# Reading a nanobody interface with a YbaB/EbfC protein

The target, a YbaB/EbfC family nucleoid-associated protein from the Parcubacteria group: MLDKLKQLKEARDIQKNLQNEKFSEERDGVGVVINGVFSVEKVFLNAELSKEGQENLIRECFNAAIKRAQTNMAAKFSGMVRG

The starting binder, a nanobody: QVQLQESGGGLVQAGGSLRLSCAASGGLSSMRDIAWFRQAPGKAREFAAGILGSRGYTDYEDSVKGRFTISRDNAKNTMYLQMNSLKPEDTAVYYCAASRSPAWSSNRDLDGYDYWGKGTQVTVSS

Computed backbone of the complex, before any changes:
Amino acid sequence: MLDKLKQLKEARDIQKNLQNEKFSEERDGVGVVINGVFSVEKVFLNAELSKEGQENLIRECFNAAIKRAQTNMAAKFSGMVRG
Amino acid sequence: QVQLQESGGGLVQAGGSLRLSCAASGGLSSMRDIAWFRQAPGKAREFAAGILGSRGYTDYEDSVKGRFTISRDNAKNTMYLQMNSLKPEDTAVYYCAASRSPAWSSNRDLDGYDYWGKGTQVTVSS
Repeated sequence: MLDKLKQLKEARDIQKNLQNEKFSEERDGVGVVINGVFSVEKVFLNAELSKEGQENLIRECFNAAIKRAQTNMAAKFSGMVRG
Repeated sequence: QVQLQESGGGLVQAGGSLRLSCAASGGLSSMRDIAWFRQAPGKAREFAAGILGSRGYTDYEDSVKGRFTISRDNAKNTMYLQMNSLKPEDTAVYYCAASRSPAWSSNRDLDGYDYWGKGTQVTVSS
């Protein structure tokens, strides 16, 4: 019982820490900030770019940020399993 | 090539304020991410505040949010940490940090920053 409660608290602490982590990507004034649980914190657009240009760059920013957050999540799970 | 040097630390009473400065020889404008970390006695160096990217997104650790303000002045090649409503728990060595590009790791990880200052002591008495 106590070991299960301790494991649940540790998992909640890891999720809270992931929520506090930020991953920022930007290209030509277009950018995104997401957190470690893949929630979007902020989007930046550049009105001097064409509509299609902004759409392409924001897609690239999201994909890059998500990849970094996925890698960070995987590292956190690996550390949790080992110990 | 880029060197960071903190100043403005010292002794202050609880409730007081300090402004830390970090001069970036070799230029600050090329730095995309900047941050302040702190190391309390007997503890690991931990993230306190950061500016991520060129659009000025600020990130604050919960215990300093609303009390600390990070800023940068690229024309003066200096970043700042304004610390208000200081508490004894804020006692630490404060380090400025910077990187030219996003690291593969989180902005709150030490590995996310390439350049570091030597640190300045802040002591908050009760």

The site combines target strands carrying Lys22 to Glu26, Val33 and Glu41 to Phe44 with helical residues such as Asn20 and Arg68. The binder meets it mainly through CDR2 and CDR3. Numbering is sequential along each chain, with no antibody scheme.

Every structure and binding outcome here is a computer prediction, not a measurement. Each round modifies the current lead, initially the starting binder.

## Round 1

Problem: In CDR2, Leu52 rests against the target's Lys22 and Ser24, and Tyr57 against its Val33, Lys42 and Phe44. With L52S and Y57L, is predicted binding tighter or looser?

Solution: Much looser, so both are discarded. Ser52 hydrogen-bonds to Ser24 but leaves Lys22, while Leu57 loses Val33. Reduced packing probably matters, though either replacement could be responsible.

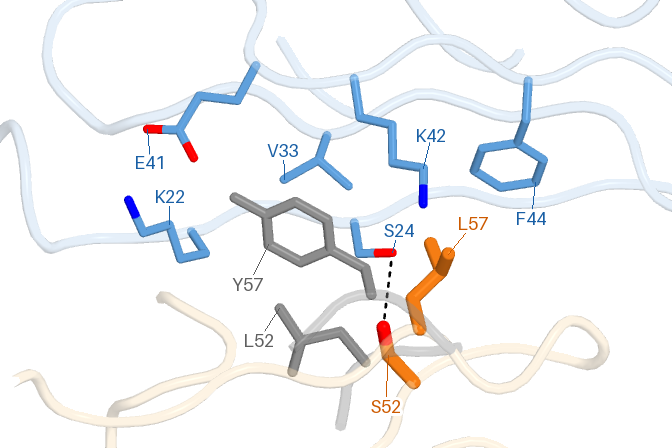
Y57L and L52S near the target's Lys22, Ser24, Val33 and Phe44, with old side chains gray, new ones orange and target residues blue. These views use one predicted model apiece and draw its polar contacts as dashes; some don't hold up in repeat predictions, and the text doesn't count them.

## Round 2

Problem: Trp104 in CDR3 only grazes the target's Arg68. What is the expected effect of W104I?

Solution: Essentially none, and tryptophan stays. Isoleucine brushes the target's Phe23, Arg68 and Thr71, apparently trading one marginal contact for others.

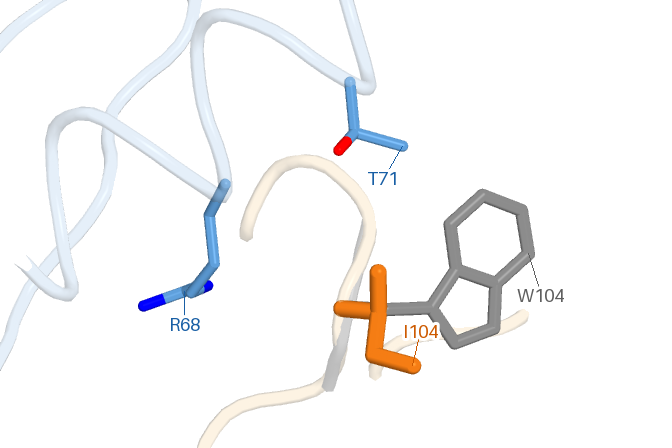
W104I beside the target's Arg68 and Thr71.

## Round 3

Problem: Ser54 in CDR2 hydrogen-bonds to the target's Glu26 through side chain and backbone, while the backbone of Ala103 in CDR3 bonds to its Arg68. What is the predicted verdict on S54R with A103G?

Solution: Beneficial, and this becomes the current lead. Both backbone bonds survive, Arg54 lies against Glu26, and the binder's Arg55 adds a backbone bond to that glutamate. Positive charge may suit this acidic spot, and glycine may relax the loop, but their contributions cannot be separated.

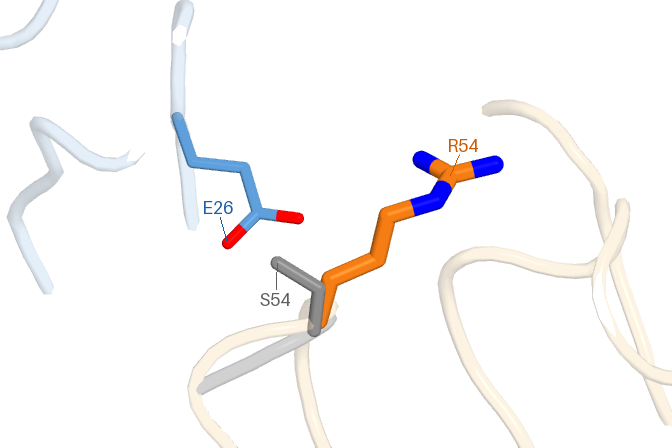
S54R beside the target's Glu26.

## Round 4

Problem: Tyr57 now also hydrogen-bonds to the target's Glu41. Asn107 in CDR3 pairs backbones with the target's Lys22 and bonds to its Arg68 and Ser24 backbone. How do Y57F and N107H fare together in the prediction?

Solution: They fare worse and are dropped. Phe57 packs broadly but has no hydroxyl for Glu41. His107 keeps one bond to Lys22, losing the backbone pairing and both other bonds. Either polar loss could explain the decline.

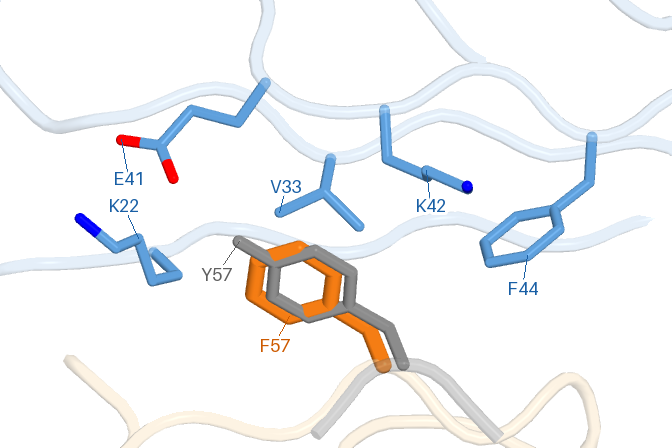
Y57F among the target's Lys22, Val33, Glu41, Lys42 and Phe44.

## Round 5

Problem: Arg54 lies against the target's Glu26, and the Gly103 backbone bonds to its Arg68. Do R54N and G103A improve predicted affinity?

Solution: No, it drops, and the current lead stands. Both backbone bonds remain, but Asn54 lacks arginine's packing on Glu26. This supports the Arg54 and Gly103 pair without showing which matters more.

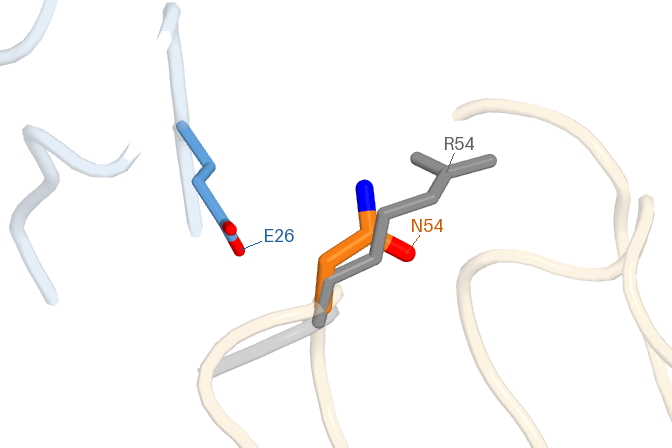
R54N beside the target's Glu26.

## Round 6

Problem: Arg108 in CDR3 touches the target's Asn20 and bonds to its backbone, while sitting near the like-charged Lys22. Does R108P give a tighter or looser modelled complex?

Solution: Far looser, so arginine stays. Proline makes no lasting contact, the binder shifts, and its Pro102 and Trp104 lose their packing on the target helix. Losing the Asn20 anchor and constraining the loop probably outweigh any relief from repulsion.

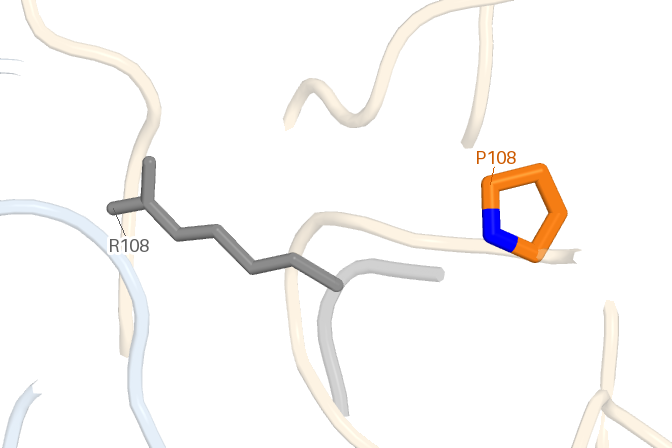
R108P, with the old binder laid onto the new pose and no target residue close enough to draw.

## Round 7

Problem: Tyr57 hydrogen-bonds to the target's Glu41, and Arg108 to its Asn20 backbone. What should we expect from Y57F with R108Y?

Solution: Binding is expected to diminish, and neither is kept. Both residues still pack against the target, but both hydrogen bonds vanish. A new salt bridge from the binder's Asp59 to the target's Lys22 apparently cannot compensate.

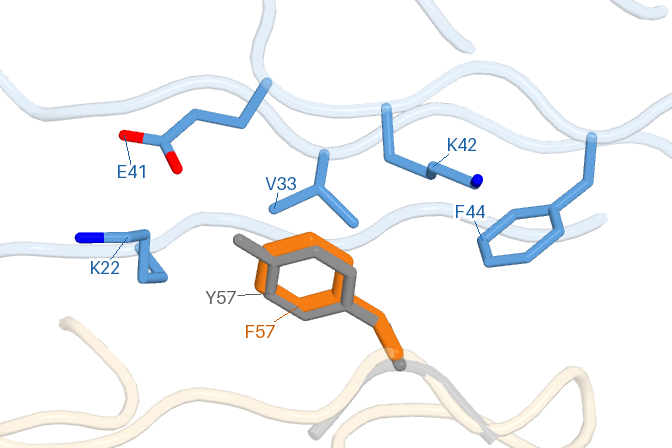
Y57F with the target's Lys22, Val33, Glu41, Lys42 and Phe44.

## Round 8

Problem: Asn107 reaches both the target's Lys22–Ser24 strand and its helical Arg68. What is the computed verdict on N107E?

Solution: Beneficial, and Glu107 joins the current lead. It preserves the backbone pairing with Lys22 and the bond to the Ser24 backbone, adds a bond to the Ser24 side chain, and forms a salt bridge with Arg68. A carboxylate seems well matched to this meeting of hydrogen-bond donors and positive charge.

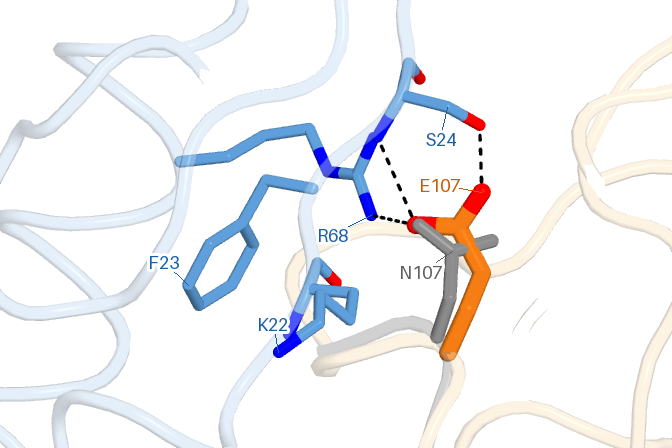
N107E among the target's Lys22, Phe23, Ser24 and Arg68.

## Round 9

Problem: Leu52 leans on the target's Lys22, and Pro102 in CDR3 on its Arg68. How is the variant with L52I and P102V predicted to fare?

Solution: Worse, so both are set aside. Each new side chain barely reaches the target. Shape may count for more than hydrophobicity here, though the two effects are entangled.

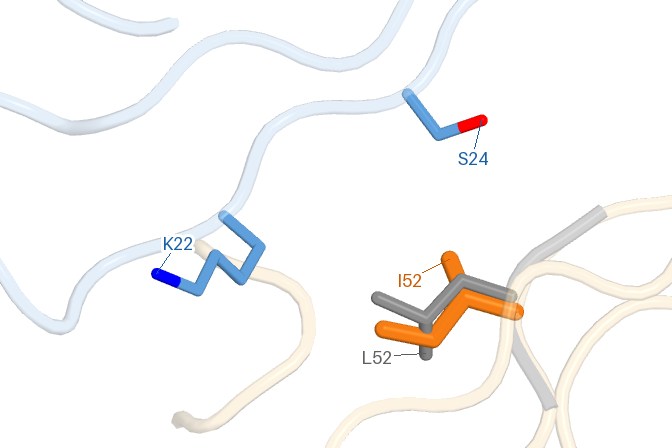
L52I near the target's Lys22 and Ser24.

## Round 10

Problem: Tyr57 spans the target's Val33, Glu41, Lys42 and Phe44. Does Y57T improve computed affinity?

Solution: No, it falls, and tyrosine remains. Threonine touches Lys42 and Phe44 but loses Val33 and the Glu41 bond. This lone replacement suggests that a hydroxyl needs the ring's reach and surface to be useful here.

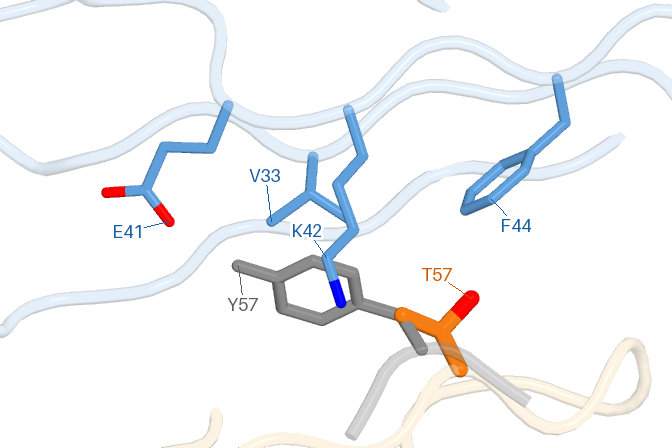
Y57T facing the target's Val33, Glu41, Lys42 and Phe44.

## Round 11

Problem: Tyr57 covers that same patch, while the Gly103 backbone bonds to the target's Arg68. Are Y57L and G103E predicted to tighten or loosen binding?

Solution: They loosen it and are discarded. Leucine keeps Val33 and Lys42 but loses Phe44 and Glu41. Glu103 retains the backbone bond without forming a salt bridge, so it seems to offer nothing in return.

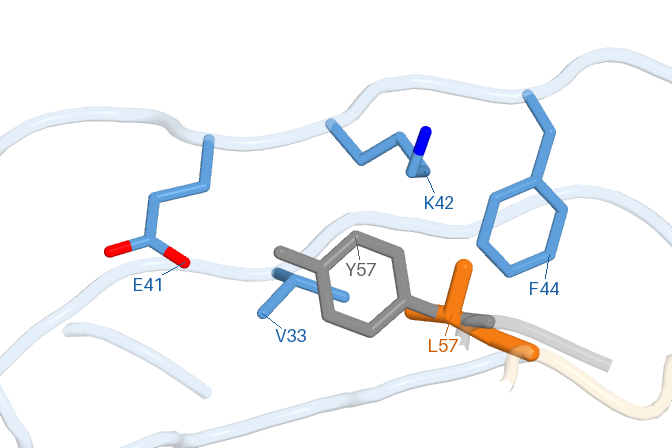
Y57L facing the target's Val33, Glu41, Lys42 and Phe44.

## Round 12

Problem: The binder's Asp33, in CDR1, skims the target's Ser24, and the Arg54 backbone bonds to its Glu26. What is the expected effect of D33W with R54F?

Solution: Binding is expected to weaken greatly, leaving the current lead unchanged. Trp33 bonds to Ser24 and Phe54 packs on Glu26, yet the binder's Glu107 loses its salt bridge and Pro102 its packing, both with Arg68. The added bulk may displace CDR3.

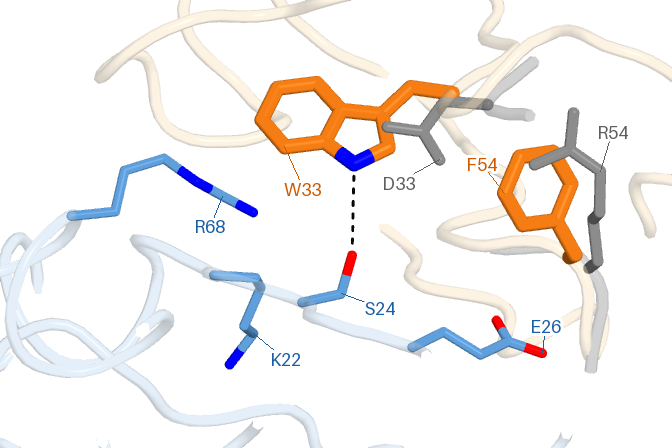
R54F and D33W with the target's Lys22, Ser24, Glu26 and Arg68.

## Round 13

Problem: Asp59 in CDR2 touches the target's Lys22, while Glu107 links its Lys22, Ser24 and Arg68. What is the predicted verdict on D59Y with E107P?

Solution: Strongly detrimental, and neither is kept. Both new residues merely rest on Lys22. Proline has neither a backbone NH nor a carboxylate, so the lost polar network at 107 is the likely cause, although Tyr59 may contribute.

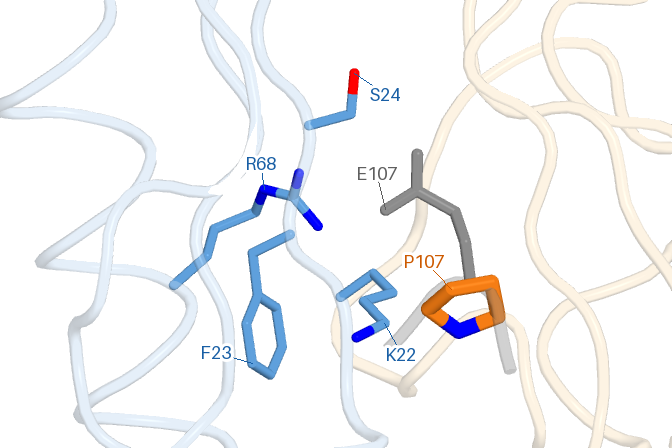
E107P among the target's Lys22, Phe23, Ser24 and Arg68.

## Round 14

Problem: Ser106 in CDR3 nestles against the target's Glu21 and Phe23, bonding to Glu21 and the Lys22 backbone. How does S106T fare in the prediction?

Solution: Far worse, so serine stays. Threonine keeps the packing and the Lys22 bond, but the Glu21 bond disappears, as does one from the binder's Glu107 to the target's Ser24. One extra methyl group may be enough to misalign this snug segment.

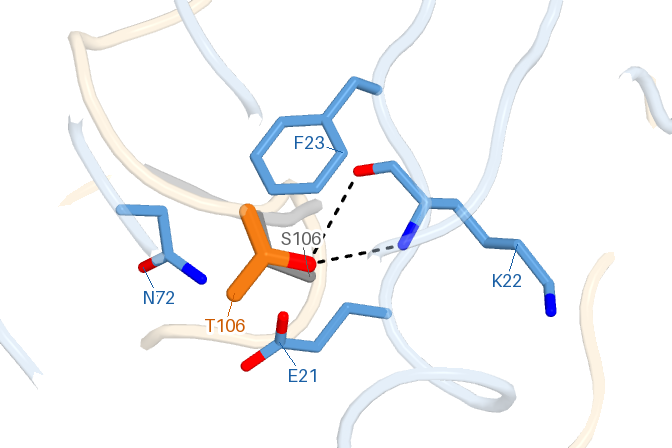
S106T among the target's Glu21, Lys22, Phe23 and Asn72.

## Round 15

Problem: Asp109 in CDR3 forms a salt bridge with the target's Lys76 but lies near its like-charged Glu21. Does D109H improve predicted affinity?

Solution: No, it holds about steady, and aspartate is retained. Histidine makes no persistent contact. Removing an attraction and a repulsion together may roughly cancel out.

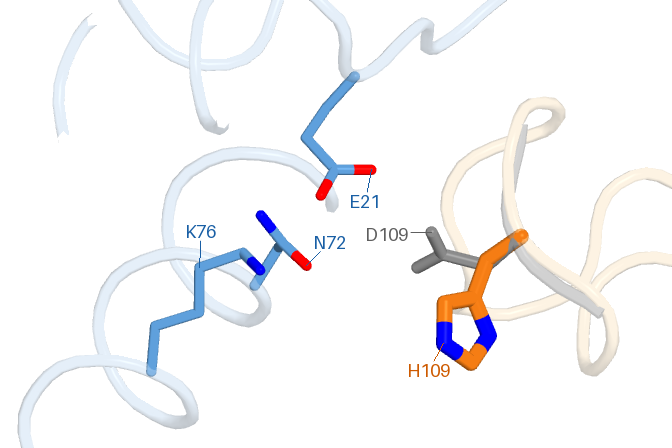
D109H near the target's Glu21, Asn72 and Lys76.

## Round 16

Problem: Gly103 bonds to the target's Arg68, and Ser106 to its Glu21 and Lys22. With G103W and S106F, is modelled binding tighter or looser?

Solution: Much looser, and both are dropped. Trp103 lies on Arg68, and Phe106 touches the target's Leu18, Glu21, Phe23, Asn72 and Lys76. However, the hydrogen bonds at both positions disappear, along with Glu107's backbone pairing with Lys22. Extra surface apparently cannot replace that close polar fit.

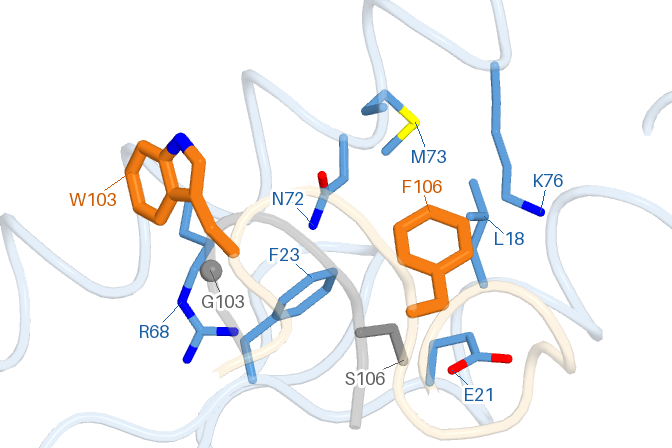
S106F and G103W near the target's Leu18, Glu21, Phe23, Arg68, Asn72 and Lys76.

## Round 17

Problem: Leu52 rests on the target's Lys22. What effect do we expect from L52T?

Solution: Binding is expected to diminish, so leucine stays. Threonine touches the target's Ser24 instead, and the binder's Tyr57 loses its bond to the target's Glu41. As with serine and isoleucine, the side chain seems unable to lie along the lysine's hydrocarbon stem.

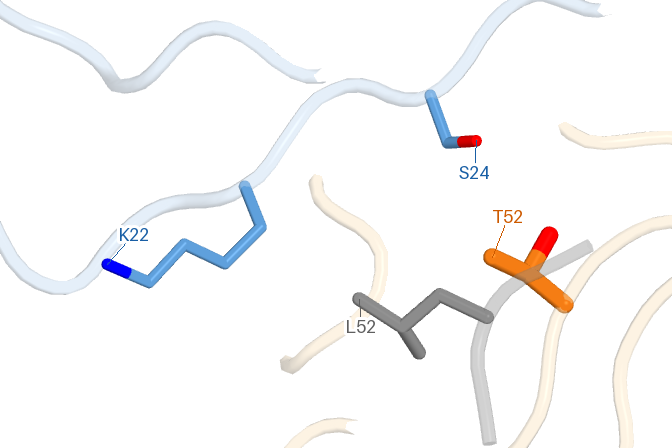
L52T near the target's Lys22 and Ser24.

## What this target wants

The best design carries S54R, A103G and N107E, and is predicted to bind far better than the start: QVQLQESGGGLVQAGGSLRLSCAASGGLSSMRDIAWFRQAPGKAREFAAGILGRRGYTDYEDSVKGRFTISRDNAKNTMYLQMNSLKPEDTAVYYCAASRSPGWSSERDLDGYDYWGKGTQVTVSS

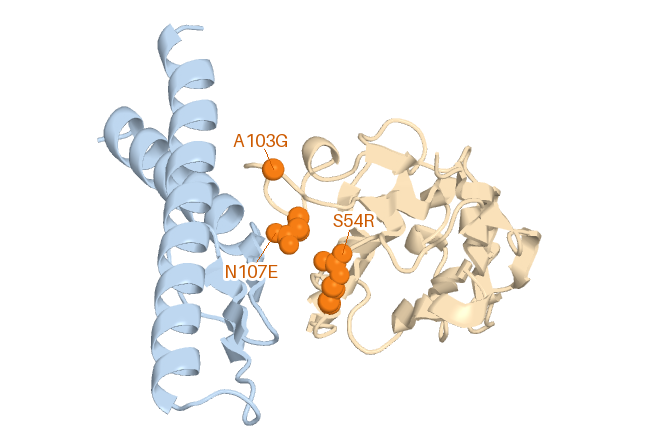
The final complex, with the target pale blue, the binder pale orange and side chains differing from the start as orange spheres.

In the binder's CDR3, the predictions favor a precise polar fit along the target's Asn20–Ser24 stretch. That means a small serine at 106, a glutamate at 107 bridging to the target's Arg68, and an arginine at 108 holding its Asn20 backbone. Positions 104 and 109 each tolerate the one replacement tried.

In CDR2, they favor leucine at 52 against the target's Lys22, and tyrosine at 57, whose ring covers Val33, Lys42 and Phe44 while its hydroxyl reaches Glu41. Arg54 beside the target's Glu26 and Gly103 beside its Arg68 are favored as a pair. The binder's Arg55 also makes many contacts but is never varied.

The predictions argue against proline at 107 or 108, added bulk at 106, shorter side chains at 52 or 57, and exchanging well-placed hydrogen bonds for aromatic surface.